User: What is the target, and where does the binder sit?

Advisor: The target is a PadR N-terminal domain-containing transcription regulator from Lacticaseibacillus. The site combines helix surfaces with two strands and the glycine- and proline-rich loop between them. All structures and outcomes here are computed predictions, untested by experiment.

User: The target sequence is: MRRLPSQLLKGSLEGALLQVIANRETYAYEIHQALVDAGFGEIADGTIYPLLLKLEKANQISGEKRASPNGGPPRKYYHLLPAGQAALAAFDADWTQLATAMRRLKGVGK

The starting minibinder, 84 residues long, is: GEEMREFDPKLFKAFVDSLSEEELEEFIRALRGTAEEALAFLERMYRESPTEPSANVFYQFKLAVASGEAEDYMEWMLREAEKR

A model of the two together, with the target as the first chain:
């Protein structure tokens, strides 16, 4: 599967991370799989983790250690904080504005 | 990007079982040291013997370092390695 151009990925990935975490509490491996399954394509290993740290430092998500279901090392599970809910809502509004603008441009001349 | 493969305790056991006595002692020393020392050991083992176990342990620990989870992984790995 083709990789998204880096500029599009950079502009969408933080909002996508917030959305995946909003859908359910989850950890980095599952987040990566959810993004691939949604059609983001190939995502480099080192792309998601710095963004998760950024979102934590911004108090948008919180990570908690939990026992791994497969008996391995504990996993860091994330959930949204109130600032993360607000950031996701803002991203959704921005995305809708962009999508609407693009749809209008594609319809010009009809 | 590369597909991220989840850390697998069964592959960790296979990795540890494959180590010589000298390599196991070195691994335990690295696990009691720094994340950088542990990562360097795991990278060397993978390069010398690129098996499914060595790859899983190396790449998943490398990701754990990047995600700030290295200490939790090292604690778990040390406990499991000492069982051998």
């Amino acid at each position: 599967m083709r990789r998204l151009p880096s500029q599009l990925l950079k502009g969408s990935l933080e909002g996508a991370l917030l959305q995946v975490i909003a859908n359910r509490e989850t950890y980095a491996y599952e987040i990566h799989q959810a993004l691939v399954d949604a059609g983001f394509g190939e995502i480099a290993d080192g792309t998601i983790y710095p963004l998760l740290l950024k979102l934590e430092k911004a108090n948008q998500i919180s990570g908690e250690k939990r026992a791994s279901p497969n008996g391995g090392p504990p996993r860091k599970y994330y959930h949204l904080l109130p600032a993360g809910q607000a950031a996701l809502a803002a991203f959704d509004a921005d995305w809708t504005q962009l999508a609407t603008a693009m749809r209008r441009l594609k319809g010009v001349g009809k | 990007g590369e597909e991220m493969r989840e850390f697998d305790p069964k592959l960790f056991k296979a990795f540890v079982d494959s180590l010589s006595e000298e390599e196991l002692e070195e691994f335990i020393r690295a696990l009691r040291g720094t994340a950088e020392e542990a990562l360097a050991f795991l990278e060397r083992m993978y390069r010398e013997s690129p098996t499914e176990p060595s790859a899983n342990v190396f790449y998943q620990f490398k990701l754990a370092v990047a995600s700030g989870e290295a200490e939790d992984y090292m604690e778990w790995m040390l406990r499991e390695a000492e069982k051998r």

Binder leucine 63, in helix 4, rests against target Tyr49. Is leucine 63 to isoleucine expected to enhance or reduce affinity?

Advisor: Neither is expected, so the starting design remains the current lead. Isoleucine also meets Tyr49, probably offering a similar hydrophobic surface.

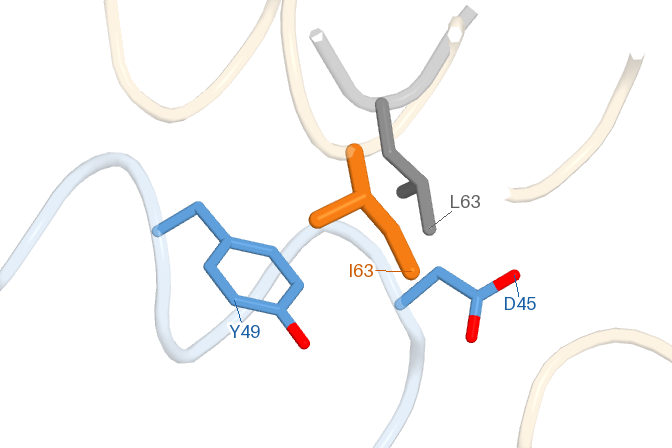
Leucine 63 to isoleucine near target Asp45 and Tyr49, with the old side chain gray, the new one orange and target residues blue. The close-ups each come from a single predicted structure, whose polar contacts are dashed; the description keeps to bonds found in a majority of the models.

User: Binder glycine 1 grazes target Glu42. Is glycine 1 to tyrosine likely to harm binding?

Advisor: Yes, likely harmful. The variant cannot be placed with confidence, so no contact explains why.

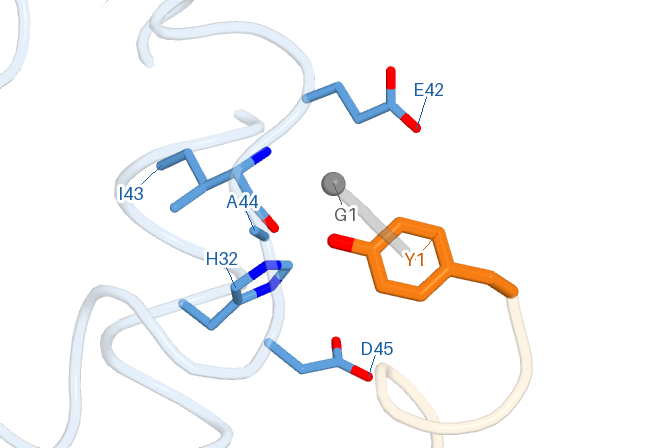
Glycine 1 to tyrosine, overlaid on the earlier pose near target His32, Glu42 and Asp45.

User: Binder glutamate 3 skims target His32 and Gln33. Does glutamate 3 to serine make a stronger or weaker binder?

Advisor: Neither; it is predicted to be about on par and is not kept. Serine finds no lasting partner, suggesting those light contacts matter little.

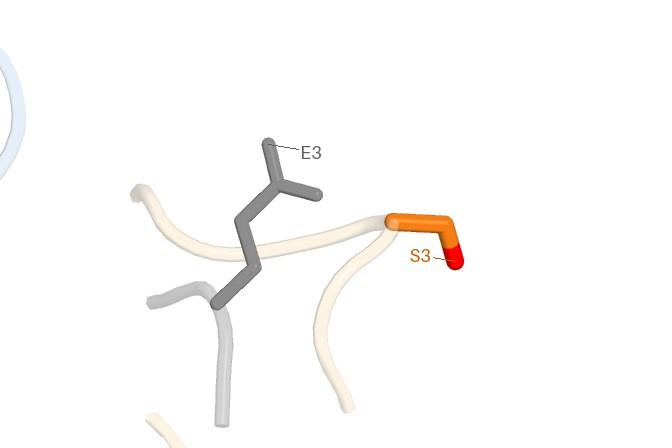
Glutamate 3 to serine, with the old binder overlaid on the new pose and no target residue nearby.

User: Binder proline 9, in helix 1, lies against target Asn70. Should proline 9 to tyrosine raise or lower affinity?

Advisor: It is expected to lower it. No reliable pose emerges, leaving the cause uncertain, though compact, rigid proline may fit better beside the target loop.

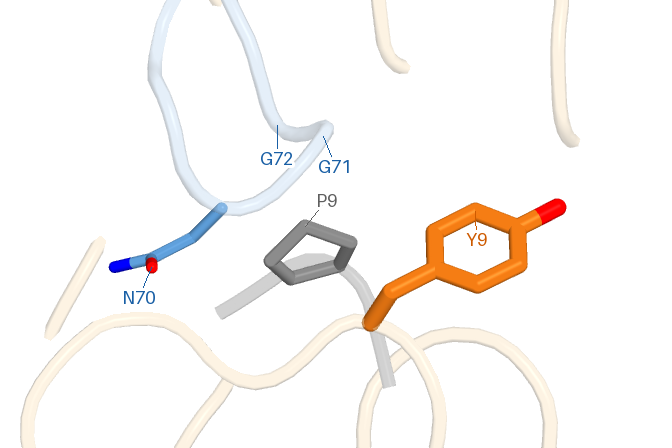
Proline 9 to tyrosine near target Asn70, Gly71 and Gly72.

User: Binder serine 67, in helix 4, touches target Tyr49. Is serine 67 to asparagine likely to hurt binding?

Advisor: No, it likely helps, and this variant becomes the current lead. The pose shifts: Asn67 meets target Ala28, binder Leu63 moves from target Tyr49 to Tyr29, and binder Ala66 reaches target Asp45. The new seating may outweigh a lost hydrogen bond between binder Glu69 and target Lys76.

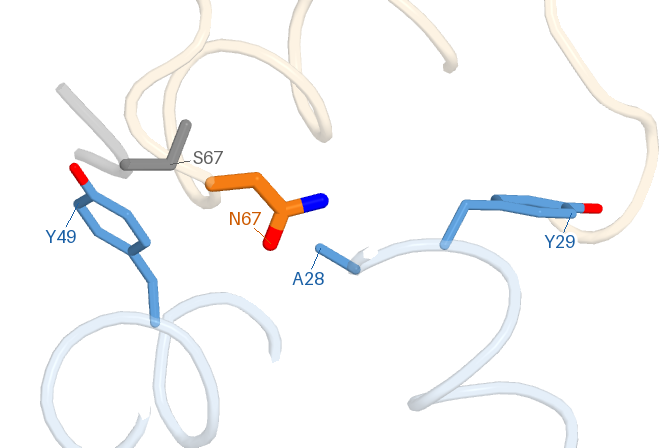
Serine 67 to asparagine near target Ala28, Tyr29 and Tyr49.

User: Binder leucine 63 now contacts target Tyr29 and Asp45. Is the leucine 63 to phenylalanine variant stronger or weaker than the current lead?

Advisor: Stronger, by prediction, and it is carried forward. The ring keeps both partners and adds target Ala28 and His32, plausibly filling this partly aromatic patch better. Binder Gln60 gains contact with target Tyr29, and binder Phe7 and Pro9 with the target loop's glycines, although Phe7 loses its backbone hydrogen bond to target Asn70.

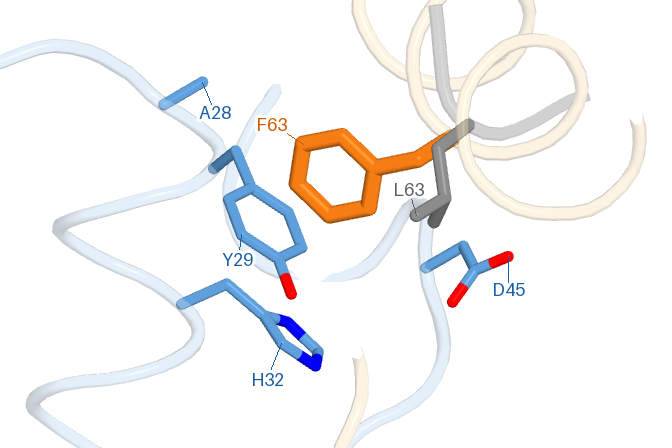
Leucine 63 to phenylalanine near target Ala28, Tyr29, His32 and Asp45.

User: Binder phenylalanine 7, in a loop, covers target Gly72 and Pro73. Is phenylalanine 7 to isoleucine expected to enhance or reduce affinity?

Advisor: It is expected to reduce it. Isoleucine reaches only Pro73, and a flat aromatic face probably suits that proline better.

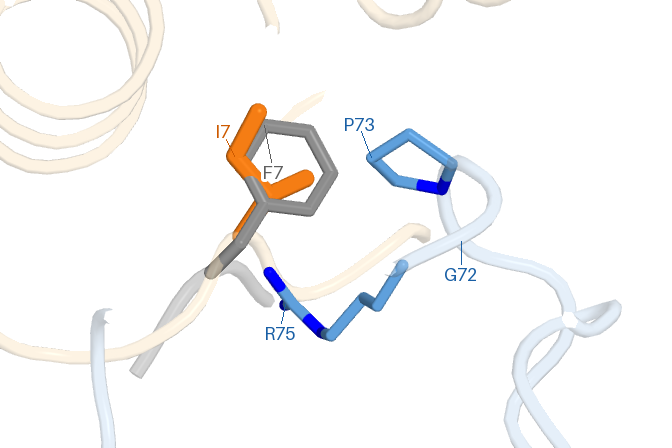
Phenylalanine 7 to isoleucine near target Gly72 and Pro73.

User: In the current lead, asparagine 67 touches target Ala28 and Tyr49 and hydrogen-bonds to the backbone of target Asp45. Is asparagine 67 to histidine likely to harm binding?

Advisor: Yes, likely harmful. Histidine keeps those interactions and adds target Ile48, so the contacts don't explain the decline. Its ring may simply fit less comfortably.

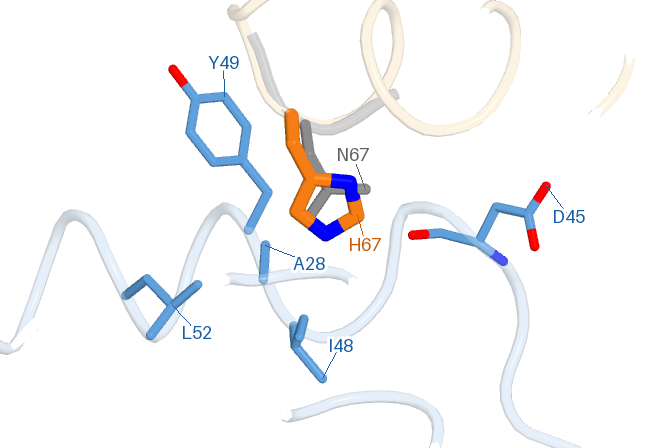
Asparagine 67 to histidine near target Ala28, Asp45, Ile48 and Tyr49.

User: Binder phenylalanine 63 spans target Ala28, Tyr29, His32 and Asp45. Does phenylalanine 63 to valine strengthen or weaken binding?

Advisor: Predicted binding weakens. Valine only brushes Tyr29 and Asp45, apparently too short for the patch. Other losses include the salt bridge from binder Lys62 to target Asp45.

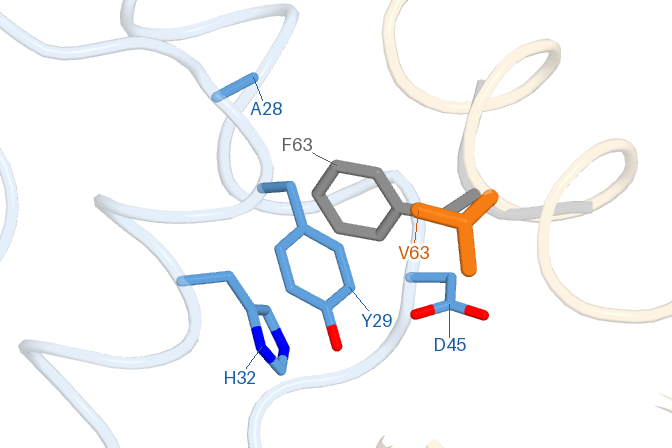
Phenylalanine 63 to valine near target Ala28, Tyr29, His32 and Asp45.

User: Binder glutamine 60, in helix 4, leans on target Tyr29. Should glutamine 60 to phenylalanine raise or lower affinity?

Advisor: Lower affinity is expected. The ring meets target Arg75 instead, while the binder loses contacts with target Gly71, Pro74 and Lys76, suggesting that the bulk unsettles its hold around the loop.

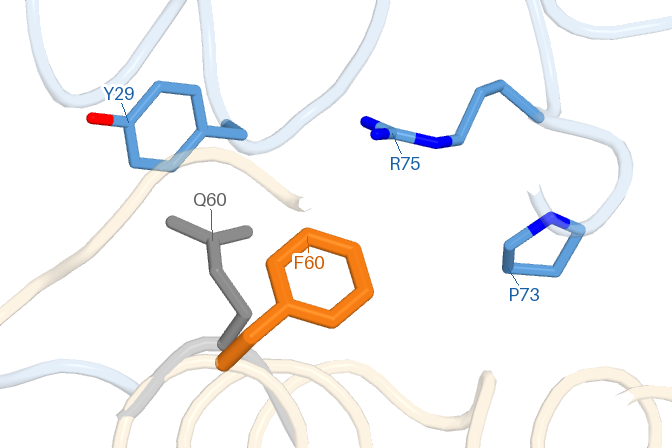
Glutamine 60 to phenylalanine near target Tyr29, Pro73 and Arg75.

User: Binder glutamate 69, in helix 5, hydrogen-bonds to the backbone of target Lys76. Is glutamate 69 to tyrosine likely to hurt binding?

Advisor: Yes, it likely does. Tyrosine loses that bond and only skirts target Ala28 and Tyr29, probably adding bulk without useful packing.

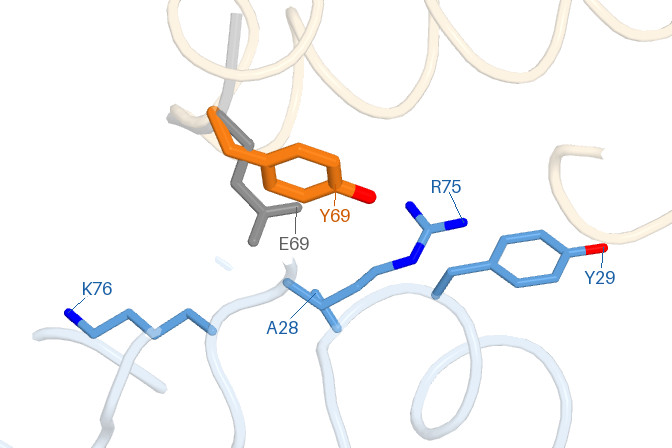
Glutamate 69 to tyrosine near target Ala28, Tyr29 and Lys76.

User: Binder glycine 68, between helices 4 and 5, scarcely reaches target Tyr49. Is the glycine 68 to valine variant stronger or weaker?

Advisor: It is modelled as weaker. Valine settles against Tyr49 and binder Tyr73 gains a hydrogen bond to target Arg75, but binder Glu69 loses its bond. The turn may need glycine's backbone freedom.

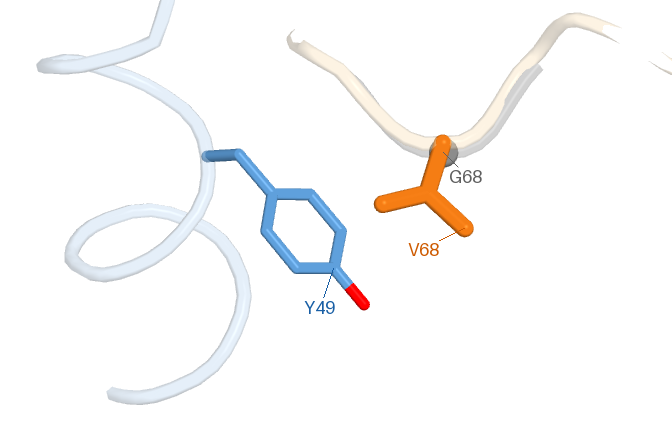
Glycine 68 to valine near target Tyr49.

User: Binder tryptophan 76, in helix 5, lies over target Gly72 and Pro73, hydrogen-bonding to the Gly72 backbone. Is tryptophan 76 to histidine expected to enhance or reduce affinity?

Advisor: A reduction is expected. Histidine touches both residues, but the hydrogen bond disappears, as does binder Glu69's. The smaller ring probably cannot pack and reach the backbone at once.

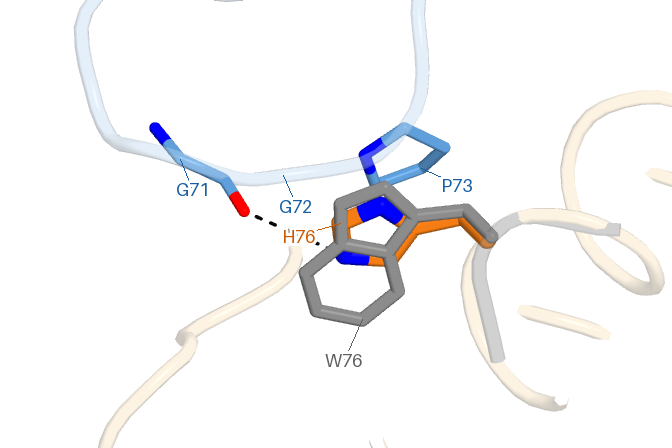
Tryptophan 76 to histidine near target Gly72 and Pro73.

User: Binder alanine 66, in helix 4, sits against target Asp45. Is alanine 66 to tryptophan likely to harm binding?

Advisor: Yes, likely very harmful. Tryptophan contacts target Asp45 and Gly46, but binder Lys62 loses its salt bridge to Asp45. A large ring plausibly crowds this charged spot.

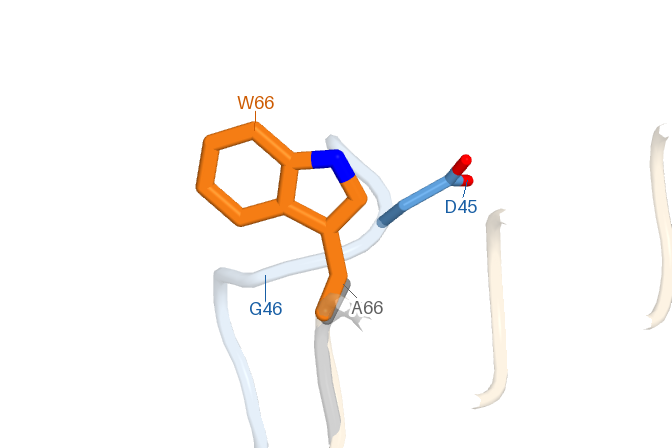
Alanine 66 to tryptophan near target Asp45 and Gly46.

User: Binder asparagine 67 still engages target Ala28, Tyr49 and the Asp45 backbone. Does asparagine 67 to threonine make a stronger or weaker binder?

Advisor: Far weaker, by prediction. Only the Ala28 contact survives, presumably because short, branched threonine lacks the amide's reach for the hydrogen bond.

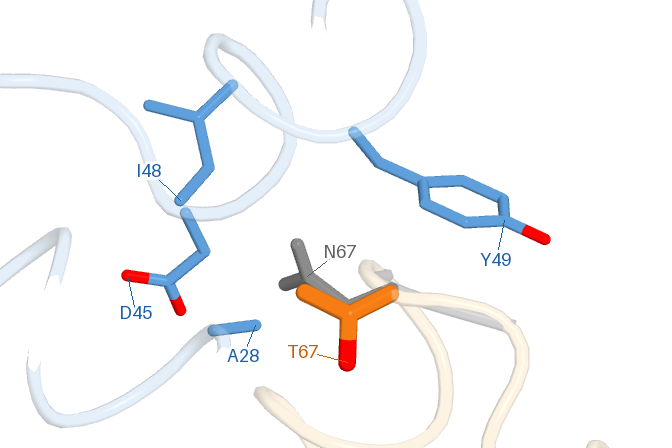
Asparagine 67 to threonine near target Ala28, Asp45 and Tyr49.

User: Binder methionine 77, in helix 5, has no consistent target contact. Should methionine 77 to phenylalanine raise or lower affinity?

Advisor: It is expected to raise it, and this becomes the current lead. Phenylalanine has no regular target partner either, while binder Phe7 loses target Gly72 and binder Glu69 loses its bond to target Lys76. The contacts don't explain the gain; better packing within the binder is one possibility.

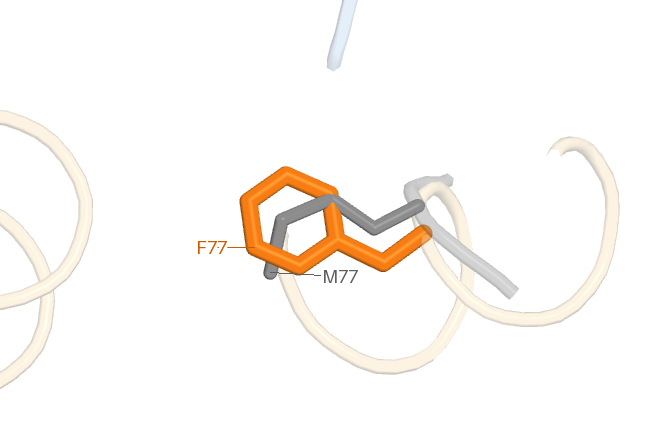
Methionine 77 to phenylalanine, with no target residue nearby.

User: Binder phenylalanine 7 now rests on target Pro73 alone. Is phenylalanine 7 to valine likely to hurt binding?

Advisor: Yes, likely severely. Valine retains Pro73, and its backbone hydrogen-bonds to target Asn70. Despite some gains elsewhere, binder Glu6 loses target Tyr27 and Tyr29, and binder Asp72 loses target Pro74. The ring may help position the binder's loop.

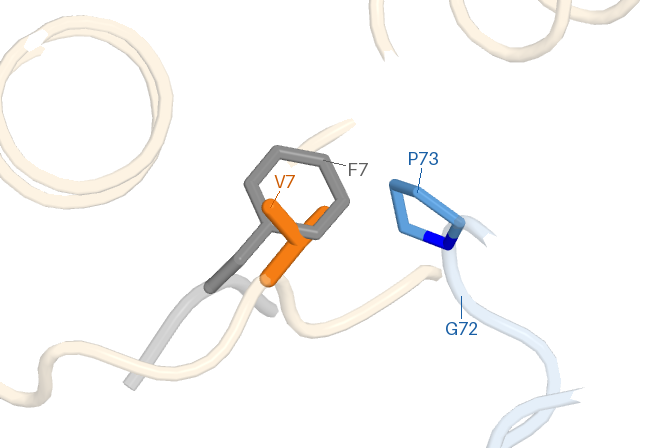
Phenylalanine 7 to valine near target Gly72 and Pro73.

User: Binder alanine 14, in helix 1, makes no lasting target contact. Is the alanine 14 to arginine variant stronger or weaker?

Advisor: Neither; predicted binding is about level, so it is not kept. Binder Gln60 gains a hydrogen bond to target Tyr29, but arginine itself seems too distant to matter.

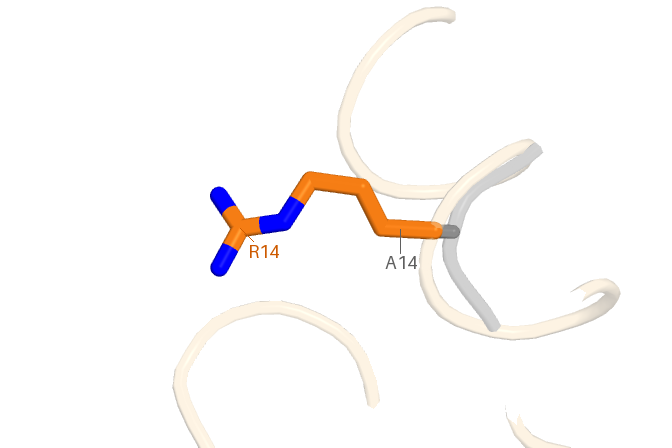
Alanine 14 to arginine, with no target residue nearby.

User: Binder glutamate 6 hydrogen-bonds to target Tyr27, touches target Tyr29 and forms a salt bridge with target Arg75. Is glutamate 6 to isoleucine expected to enhance or reduce affinity?

Advisor: It is expected to reduce it. Only the Tyr29 contact remains, and losing both of the carboxylate's polar interactions is the probable cause.

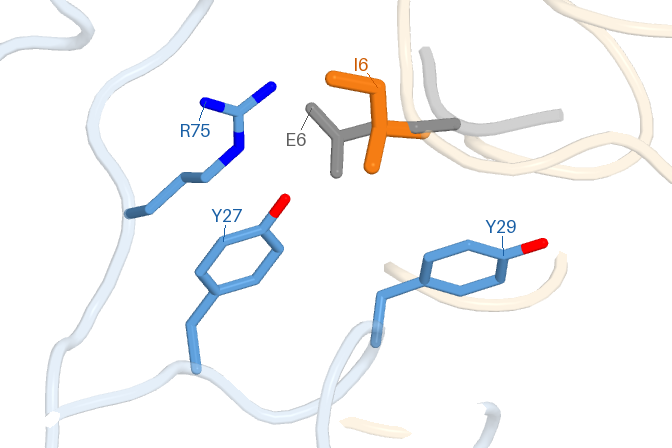
Glutamate 6 to isoleucine near target Tyr27, Tyr29 and Arg75.

User: Which design is best overall?

Advisor: The one combining serine 67 to asparagine, leucine 63 to phenylalanine and methionine 77 to phenylalanine. It is predicted to bind far better than the start, with a confidently modelled interface.

Its sequence is: GEEMREFDPKLFKAFVDSLSEEELEEFIRALRGTAEEALAFLERMYRESPTEPSANVFYQFKFAVANGEAEDYMEWFLREAEKR

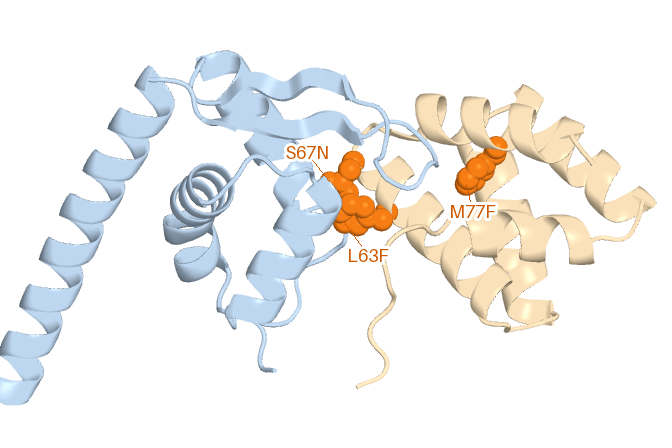
The final complex, with the target pale blue, the binder pale orange and side chains that differ from the start as orange spheres.

User: What does this target want from a binder?

Advisor: Against the target's helices, the predictions favor an aromatic ring at binder position 63, covering target Ala28, Tyr29, His32 and Asp45, and asparagine at 67, bonding to the Asp45 backbone. Nearby, they favor glutamine at 60 and a small residue at 66, leaving binder Lys62 paired with target Asp45.

Around the target's loop, they favor the binder's aromatic Phe7 and Trp76 against target Pro73, and an acidic residue at binder position 6 for target Tyr27 and Arg75. Binder Asp72 pairs with target Lys65 and binder Tyr73 touches target Pro73, though no variant tests either.

They also favor phenylalanine at binder position 77, off the interface, and retaining binder Gly1, Pro9, Gly68 and Glu69. Above all, they argue against bulk at 66, threonine at 67 and shrinking the aromatic side chains at 7, 63 and 76.